# Nanobody swaps against a putative phosphoserine phosphatase

Target, putative phosphoserine phosphatase 2 from Hydrogenobacter thermophilus: MKRLYLVRHAQSEYNEKGIFQGRLDSDLTPLGFVQARLLAREFLKKKVDIIYSSPQRRAYKTALTISDMLGTQLVVDERLREMSFGEYEGKHFWSMLEAHKDVFLNWLSNPVKHPLPTQESMEEFEKRVRSFLEDVKSSHYQNMLIVAHGGTLHAIVCLLTGIGLENLWNIHMDNAGITEIHMEGEKSTLVYLNKLCHTRQLT

Starting nanobody (VHH): QLQLVESGGGLVQAGGSMRLSCAASRNIVVYVMGWHRQAPGKQRELVAKIFRTNPDYADSVKGRFTISRDNTKNTVYLQMNSLKVEDTAVYYCAAQDRFTNQLYWGQGTQVTVSS

The site centred on a hydrophobic pocket formed by target Phe20, Phe93, Trp107, Leu108 and Trp169, which received binder Phe99 from CDR3. The rest of that loop reached polar target residues including Arg8, Asn15 and Asp174. CDR1 lay against the target helix carrying Phe93 to Glu98, and CDR2 against the target loop from Asn170 to His172. Residues are numbered sequentially, without an antibody scheme.

All structures and binding outcomes here were computer predictions, not measurements. Each step modified the running best, initially the starting nanobody, and its swaps were kept only where stated.

## CDR2 and the flanks of the pocket

Step 1 swapped Asp56 to Glu and Asn101 to Arg, a large predicted loss. Binder Asp56 had paired with target Arg200, and Asn101 had hydrogen-bonded to target Arg8 and the Asn175 backbone. The variant could not be placed reliably, possibly because a long cation fitted poorly beside Arg8.

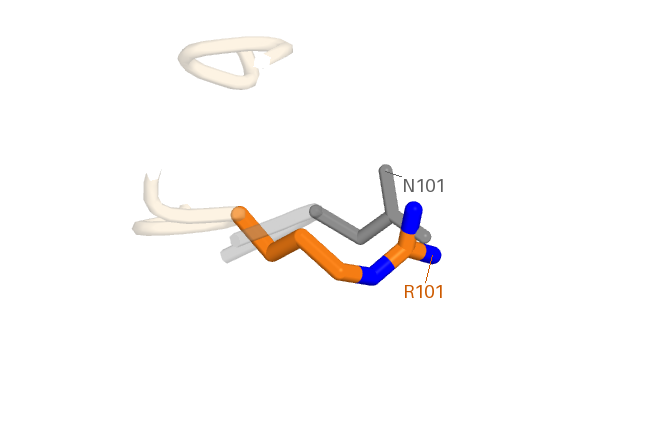
Asn101 to Arg, with the old binder overlaid on the new pose, the old side chain gray and the new orange; target residues, blue elsewhere, are too distant to draw. Only one of the repeated predictions is pictured each time, with dashes for its possible hydrogen bonds; the text counts only contacts that most of the models share.

Step 2, Phe51 to Gln, Asn101 to Gln and Gln102 to Asp, came out far behind in the prediction. No dependable pose remained. The swaps removed a ring resting on target Asn170 to His172, lengthened the amide serving target Arg8, and put an acid where the binder had met target Glu16.

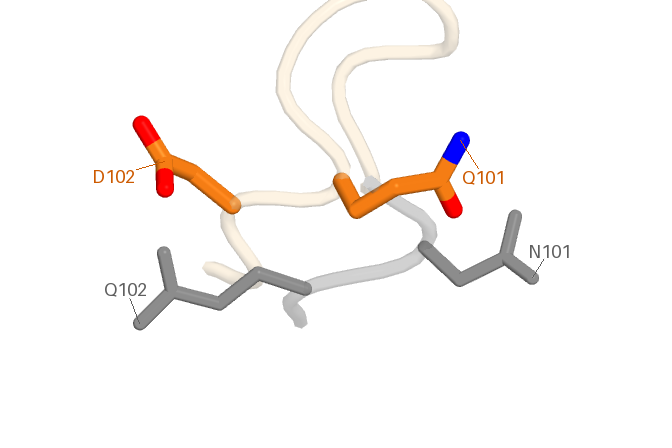
Asn101 to Gln and Gln102 to Asp, with the old binder overlaid on the new pose and no target residue within drawing range.

Step 3 combined Arg26 to Trp, Phe51 to Met, Ala58 to Glu and Gln102 to Arg, and was disfavored by the calculation. Binder Arg102 added a hydrogen bond to the target Lys17 backbone. However, Trp26 gave up the salt bridge to target Glu98, and Met51 kept only target Asn170 of the ring's partners. Those losses probably outweighed the addition.

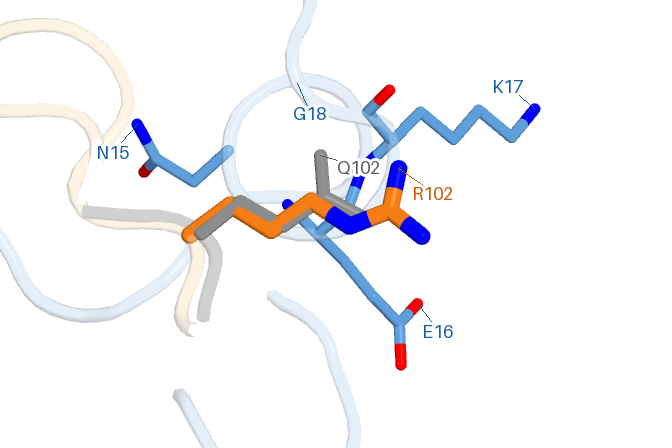
Gln102 to Arg beside target Asn15 through Gly18.

In step 4, Arg26 to His, Phe51 to Ile, Tyr57 to Asp and Ala58 to Glu were predicted to be strongly deleterious. Binder positions 57 and 58 had only grazed target Arg200, so suspicion fell again on losing the Arg26 charge and Phe51 ring. The pose was too uncertain to confirm this.

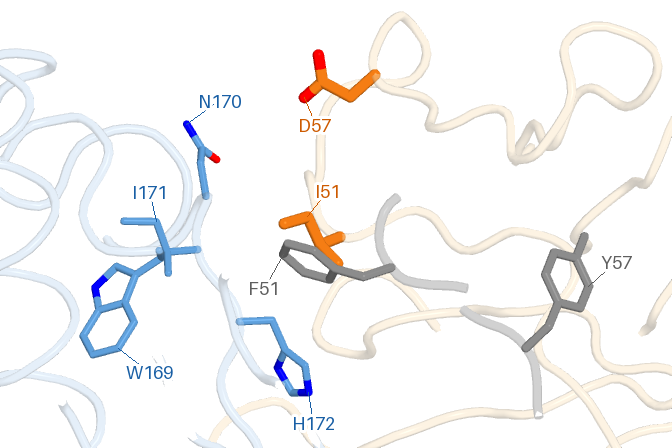
Phe51 to Ile and Tyr57 to Asp, with target Trp169 through His172.

## CDR1 and the rim around target Gly18

Step 5 made Val30 to Trp, Tyr31 to Leu, Thr100 to Asn and Gln102 to Asn, and was predicted to be about neutral. Binder Trp30 left target Phe93 and Leu97 but reached Ser109, while Leu31 added target Trp94. Both new asparagines hydrogen-bonded to the target backbone around Gly18. Binder Asn101 lost its bonds to target Arg8 and Asn175, perhaps cancelling those gains.

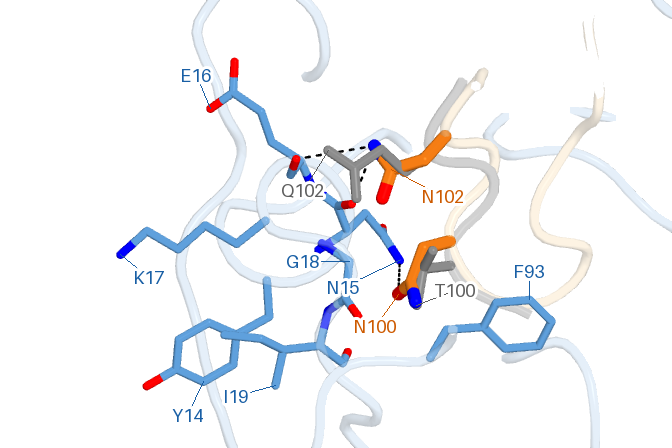
Thr100 to Asn and Gln102 to Asn, with target Tyr14 through Ile19 and Phe93.

Step 6, Tyr31 to Met and Val32 to Glu, was heavily disfavored by the calculation. The old residues had rested on target Phe93 and His172, respectively, and no trustworthy arrangement replaced them. Partly burying a carboxylate in place of valine may have been costly.

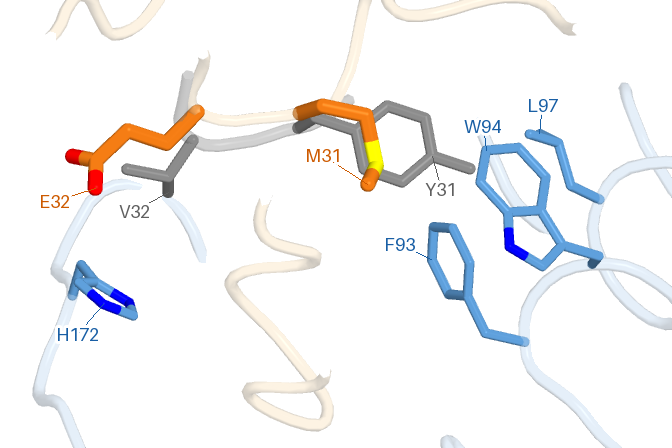
Tyr31 to Met and Val32 to Glu, with target Phe93, Trp94, Leu97 and His172.

Step 7 swapped Ile28 to Val, Val32 to Ser and Gln102 to Ala, a predicted gain that became the running best. Binder position 28 had no lasting contact either way, Ser32 let go of target His172, and Ala102 lost the bond to the target Glu16 backbone. These changes did not explain the gain. It may have arisen elsewhere, as binder Arg98 engaged target His172 and Phe99 reached target Phe85.

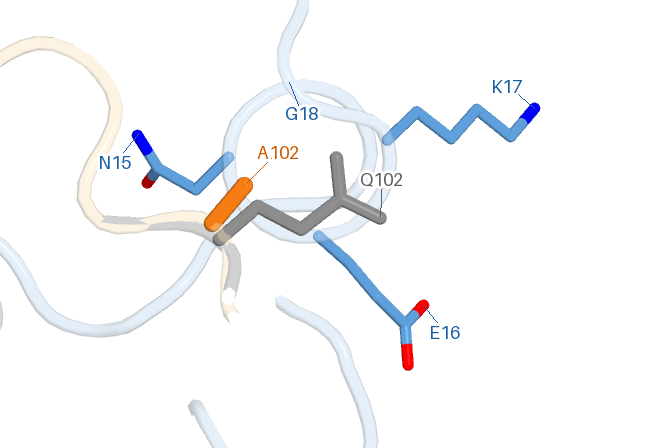
Gln102 to Ala beside target Asn15 through Gly18.

Step 8, Ser32 to Val and Ala102 to Leu, came out ahead in the prediction and was kept. Binder Val32 regained target His172, and Leu102 settled against target Gly18, where the lack of a side chain leaves backbone open to packing. The pose shifted, restoring binder Phe51's broader contact and the salt bridge from binder Lys49 to target Asp174. Neither swap could be credited alone.

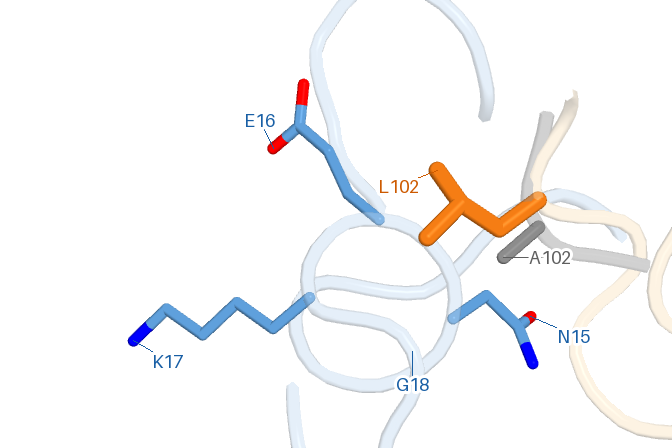
Ala102 to Leu beside target Asn15 through Gly18.

## The pocket and the neighboring helices

In step 9, Asp97 to Asn and Arg98 to Met were predicted to destabilize the complex. Binder Met98 exchanged a hydrogen bond to the target Trp169 backbone for packing against target Leu108 and Trp169. As the pose moved, Asn97 only brushed target Phe93, and binder Val30, Tyr31 and Val32 lost contacts with target Phe93 or His172, a plausible source of the loss.

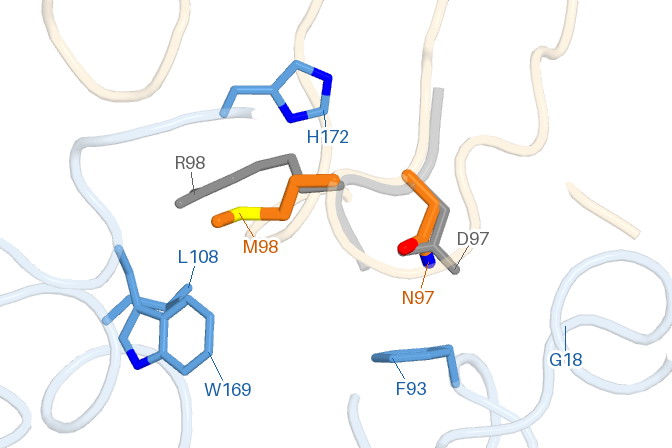
Arg98 to Met and Asp97 to Asn, with target Phe93, Leu108, Trp169 and His172.

Step 10 made Arg52 to Thr, Gln96 to Tyr, Phe99 to Met and Asn101 to Gln, for a large predicted loss. Placement became unreliable. The pocket ring had gone along with side chains hydrogen-bonding to target Asn170, His172, Asp174 and Arg8, so no single cause stood out.

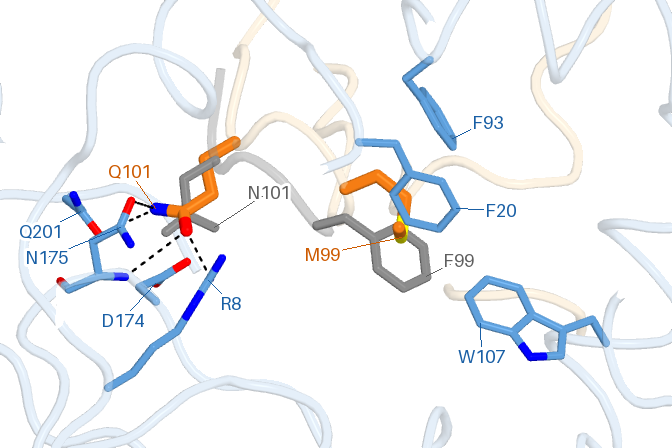
Phe99 to Met and Asn101 to Gln, with target Arg8, Phe20, Phe93, Trp107 and Asp174.

Step 11, Val29 to Ile, Val30 to Leu and Arg98 to Leu, fell far behind in the prediction. Binder Ile29 gained target Leu105, and Leu30 kept valine's partners. Leu98 lost the bond to target Trp169 without gaining firm packing, and Phe99 lost target Phe104. These changes hardly explained so large a drop.

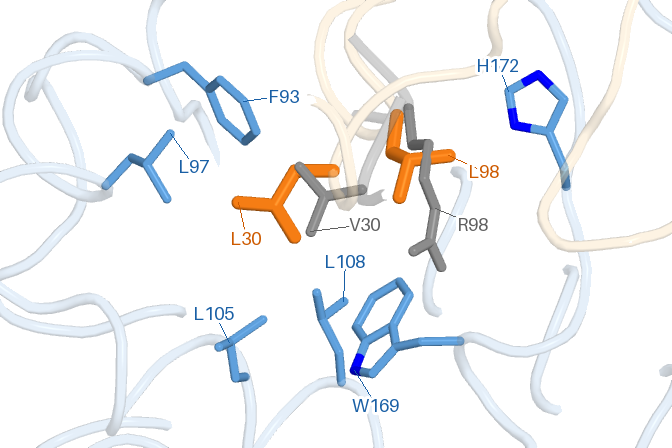
Val30 to Leu and Arg98 to Leu, with target Phe93, Leu97, Leu108 and Trp169.

Step 12 swapped Tyr31 to Val, Val32 to Tyr and Phe51 to Leu, which the calculation strongly disfavored. No credible pose emerged. Rings had been removed from against target Phe93 and the Asn170 loop, and the new tyrosine may have crowded target His172.

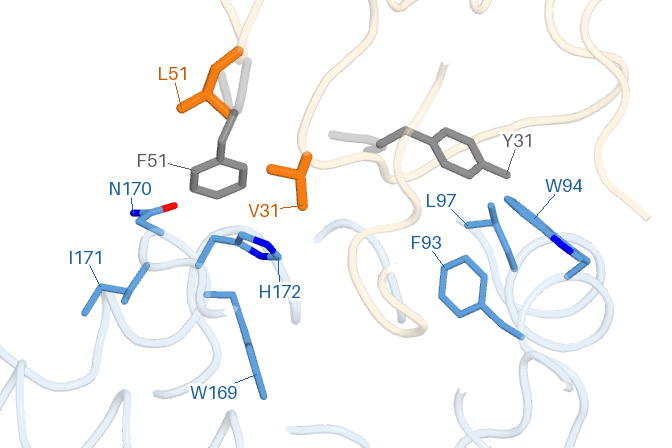
Phe51 to Leu and Tyr31 to Val, with target Phe93, Leu97 and Trp169 through His172.

In step 13, Arg52 to Ile and Phe99 to Tyr were predicted to be severely deleterious. The binder had no well-defined position. Isoleucine could not replace arginine's hydrogen bond to target Asn170, and tyrosine's hydroxyl may have suited the hydrophobic pocket poorly.

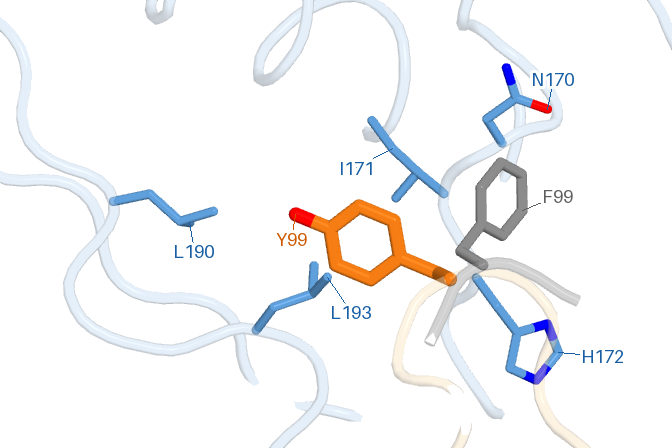
Phe99 to Tyr, with the old binder overlaid on the new pose, near target Asn170 through His172, Leu190 and Leu193.

Step 14 combined Val30 to Ala, Tyr31 to Leu, Asp97 to Asn and Arg98 to Met; it was predicted to stabilize the complex and became the running best. In a shifted pose, binder Ala30 and Asn97 lay against target Phe93, and Leu31 against target Trp94. Met98 leaned on target Trp169 while its backbone hydrogen-bonded to target Arg8, and binder Asn101 gained a bond to target Asp174.

The same CDR3 pair had lost on its own in step 9, so the two CDR1 swaps made the difference in this setting. Their smaller side chains may have let both loops seat together.

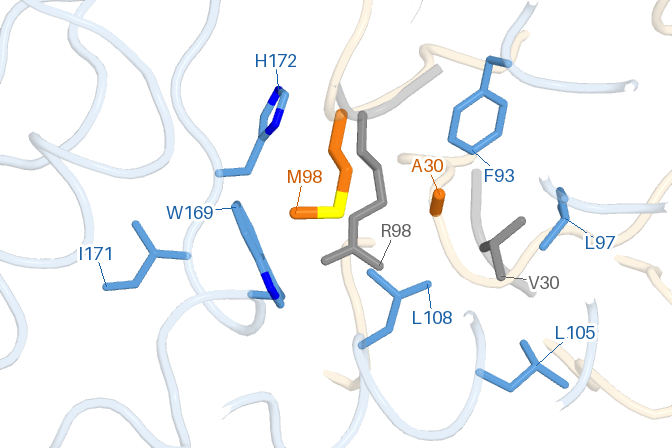
Arg98 to Met and Val30 to Ala, with target Phe93, Leu97, Leu108 and Trp169.

## The CDR3 tip and its surroundings

Step 15, Ala30 to Trp, Phe51 to Arg, Arg52 to Gln and Phe99 to Val, gave a steep predicted loss. The pose was unresolved. Valine was probably too short to fill the pocket, but the binder's contacts with target Phe93 and the Trp169 to His172 loop were altered too.

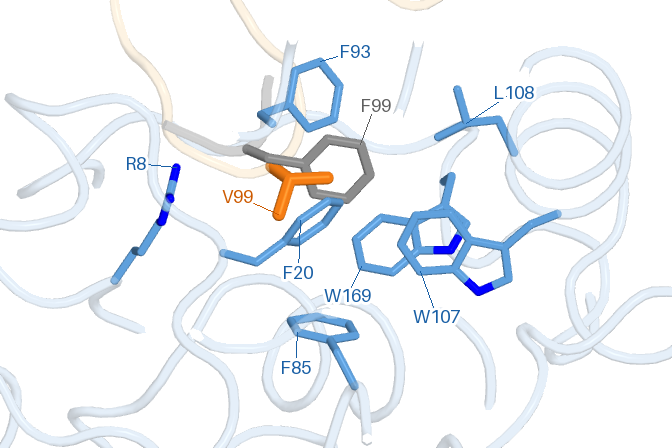
Phe99 to Val among target Arg8, Phe20, Phe93, Trp107 and Trp169.

Step 16 made Asn27 to Glu, Gln96 to Arg, Phe99 to Trp and Thr100 to Tyr, and came out far behind in the prediction. New salt bridges joined Glu27 to target Lys101 and Arg96 to target Asp174, while Tyr100 lay on target Ile19 and Phe20. Yet binder Trp99 and Ala30 lost target Phe93, and Met98 lost its bond to target Arg8. The bulkier tip may have seated poorly despite the added charge pairs.

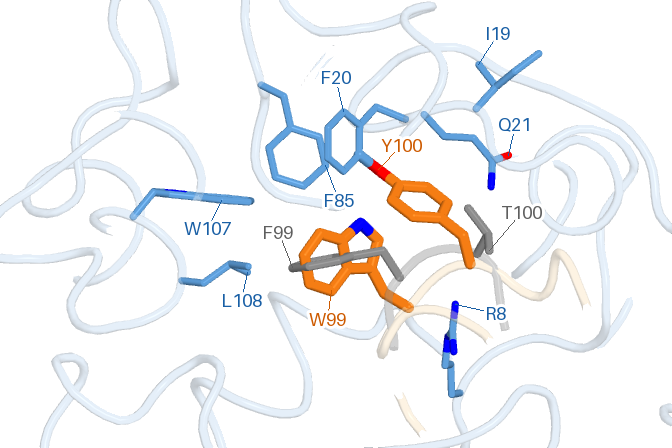
Phe99 to Trp and Thr100 to Tyr, with target Arg8, Ile19, Phe20 and Trp107.

In step 17, Val29 to Leu and Phe99 to Glu were predicted to destabilize the complex greatly. Binder Val29 had touched target Leu105 and Leu108, and the new contacts could not be assigned reliably. A charge in place of the pocket ring seemed the likelier cause.

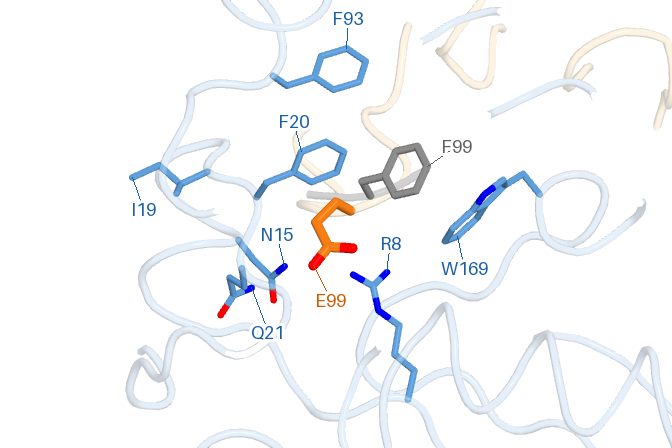
Phe99 to Glu, with target Arg8, Asn15, Phe20, Phe93 and Trp169.

Step 18, Leu31 to Phe, Asn97 to Asp and Asn101 to Gly, was disfavored by the calculation. Binder Phe31 and Asp97 retained target Trp94 and Phe93, respectively. Gly101 gave up the hydrogen bonds and packing with target Asp174 and Asn175, which probably explained the loss.

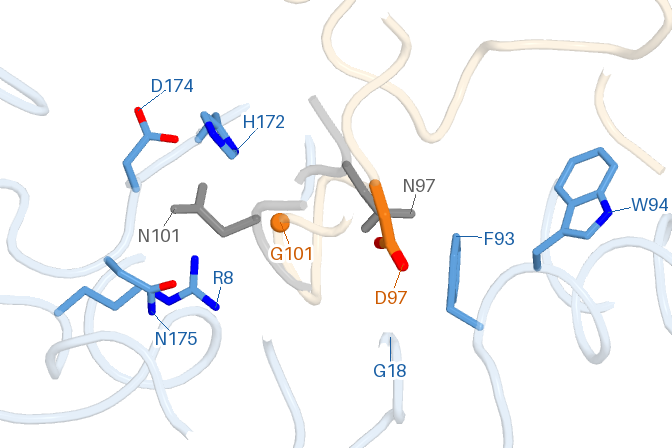
Asn101 to Gly and Asn97 to Asp, with target Arg8, Phe93, Asp174 and Asn175.

## The whole interface

The design from step 14 was the overall best, far ahead of the start in the prediction and with a confidently modelled interface. It carried Ile28 to Val, Val30 to Ala, Tyr31 to Leu, Asp97 to Asn, Arg98 to Met and Gln102 to Leu.

Final nanobody: QLQLVESGGGLVQAGGSMRLSCAASRNVVALVMGWHRQAPGKQRELVAKIFRTNPDYADSVKGRFTISRDNTKNTVYLQMNSLKVEDTAVYYCAAQNMFTNLLYWGQGTQVTVSS

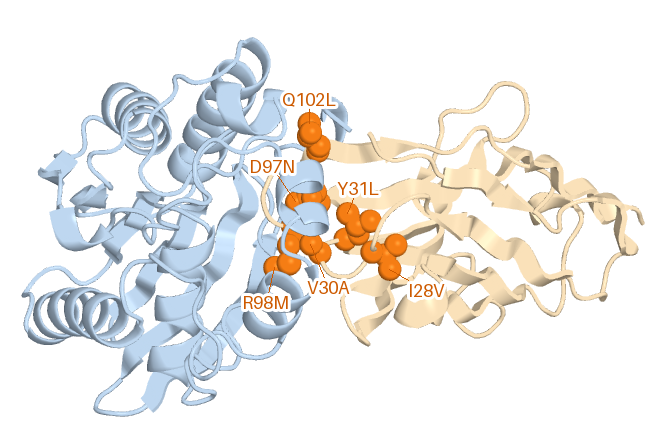
The final complex, with the target pale blue, the binder pale orange and side chains differing from the start as orange spheres.

The predictions favored a binder with Phe99 in the aromatic pocket, the short amide of Asn101 beside target Asp174 and Asn175, and Val32, Phe51 and Arg52 along the target loop from Trp169 to His172. Binder Arg26 supplied a positive partner for target Glu98. Every variant replacing Arg26, Phe51, Arg52, Phe99 or Asn101 fell behind, although none of those swaps was made alone.

Around that core, the predictions favored compact nonpolar binder residues at 30 and 31 together with uncharged Asn97 and Met98, and a nonpolar side chain at 102. They disfavored combinations that resized or added polarity to the pocket ring, removed the CDR2 ring, or gained salt bridges at the expense of central packing.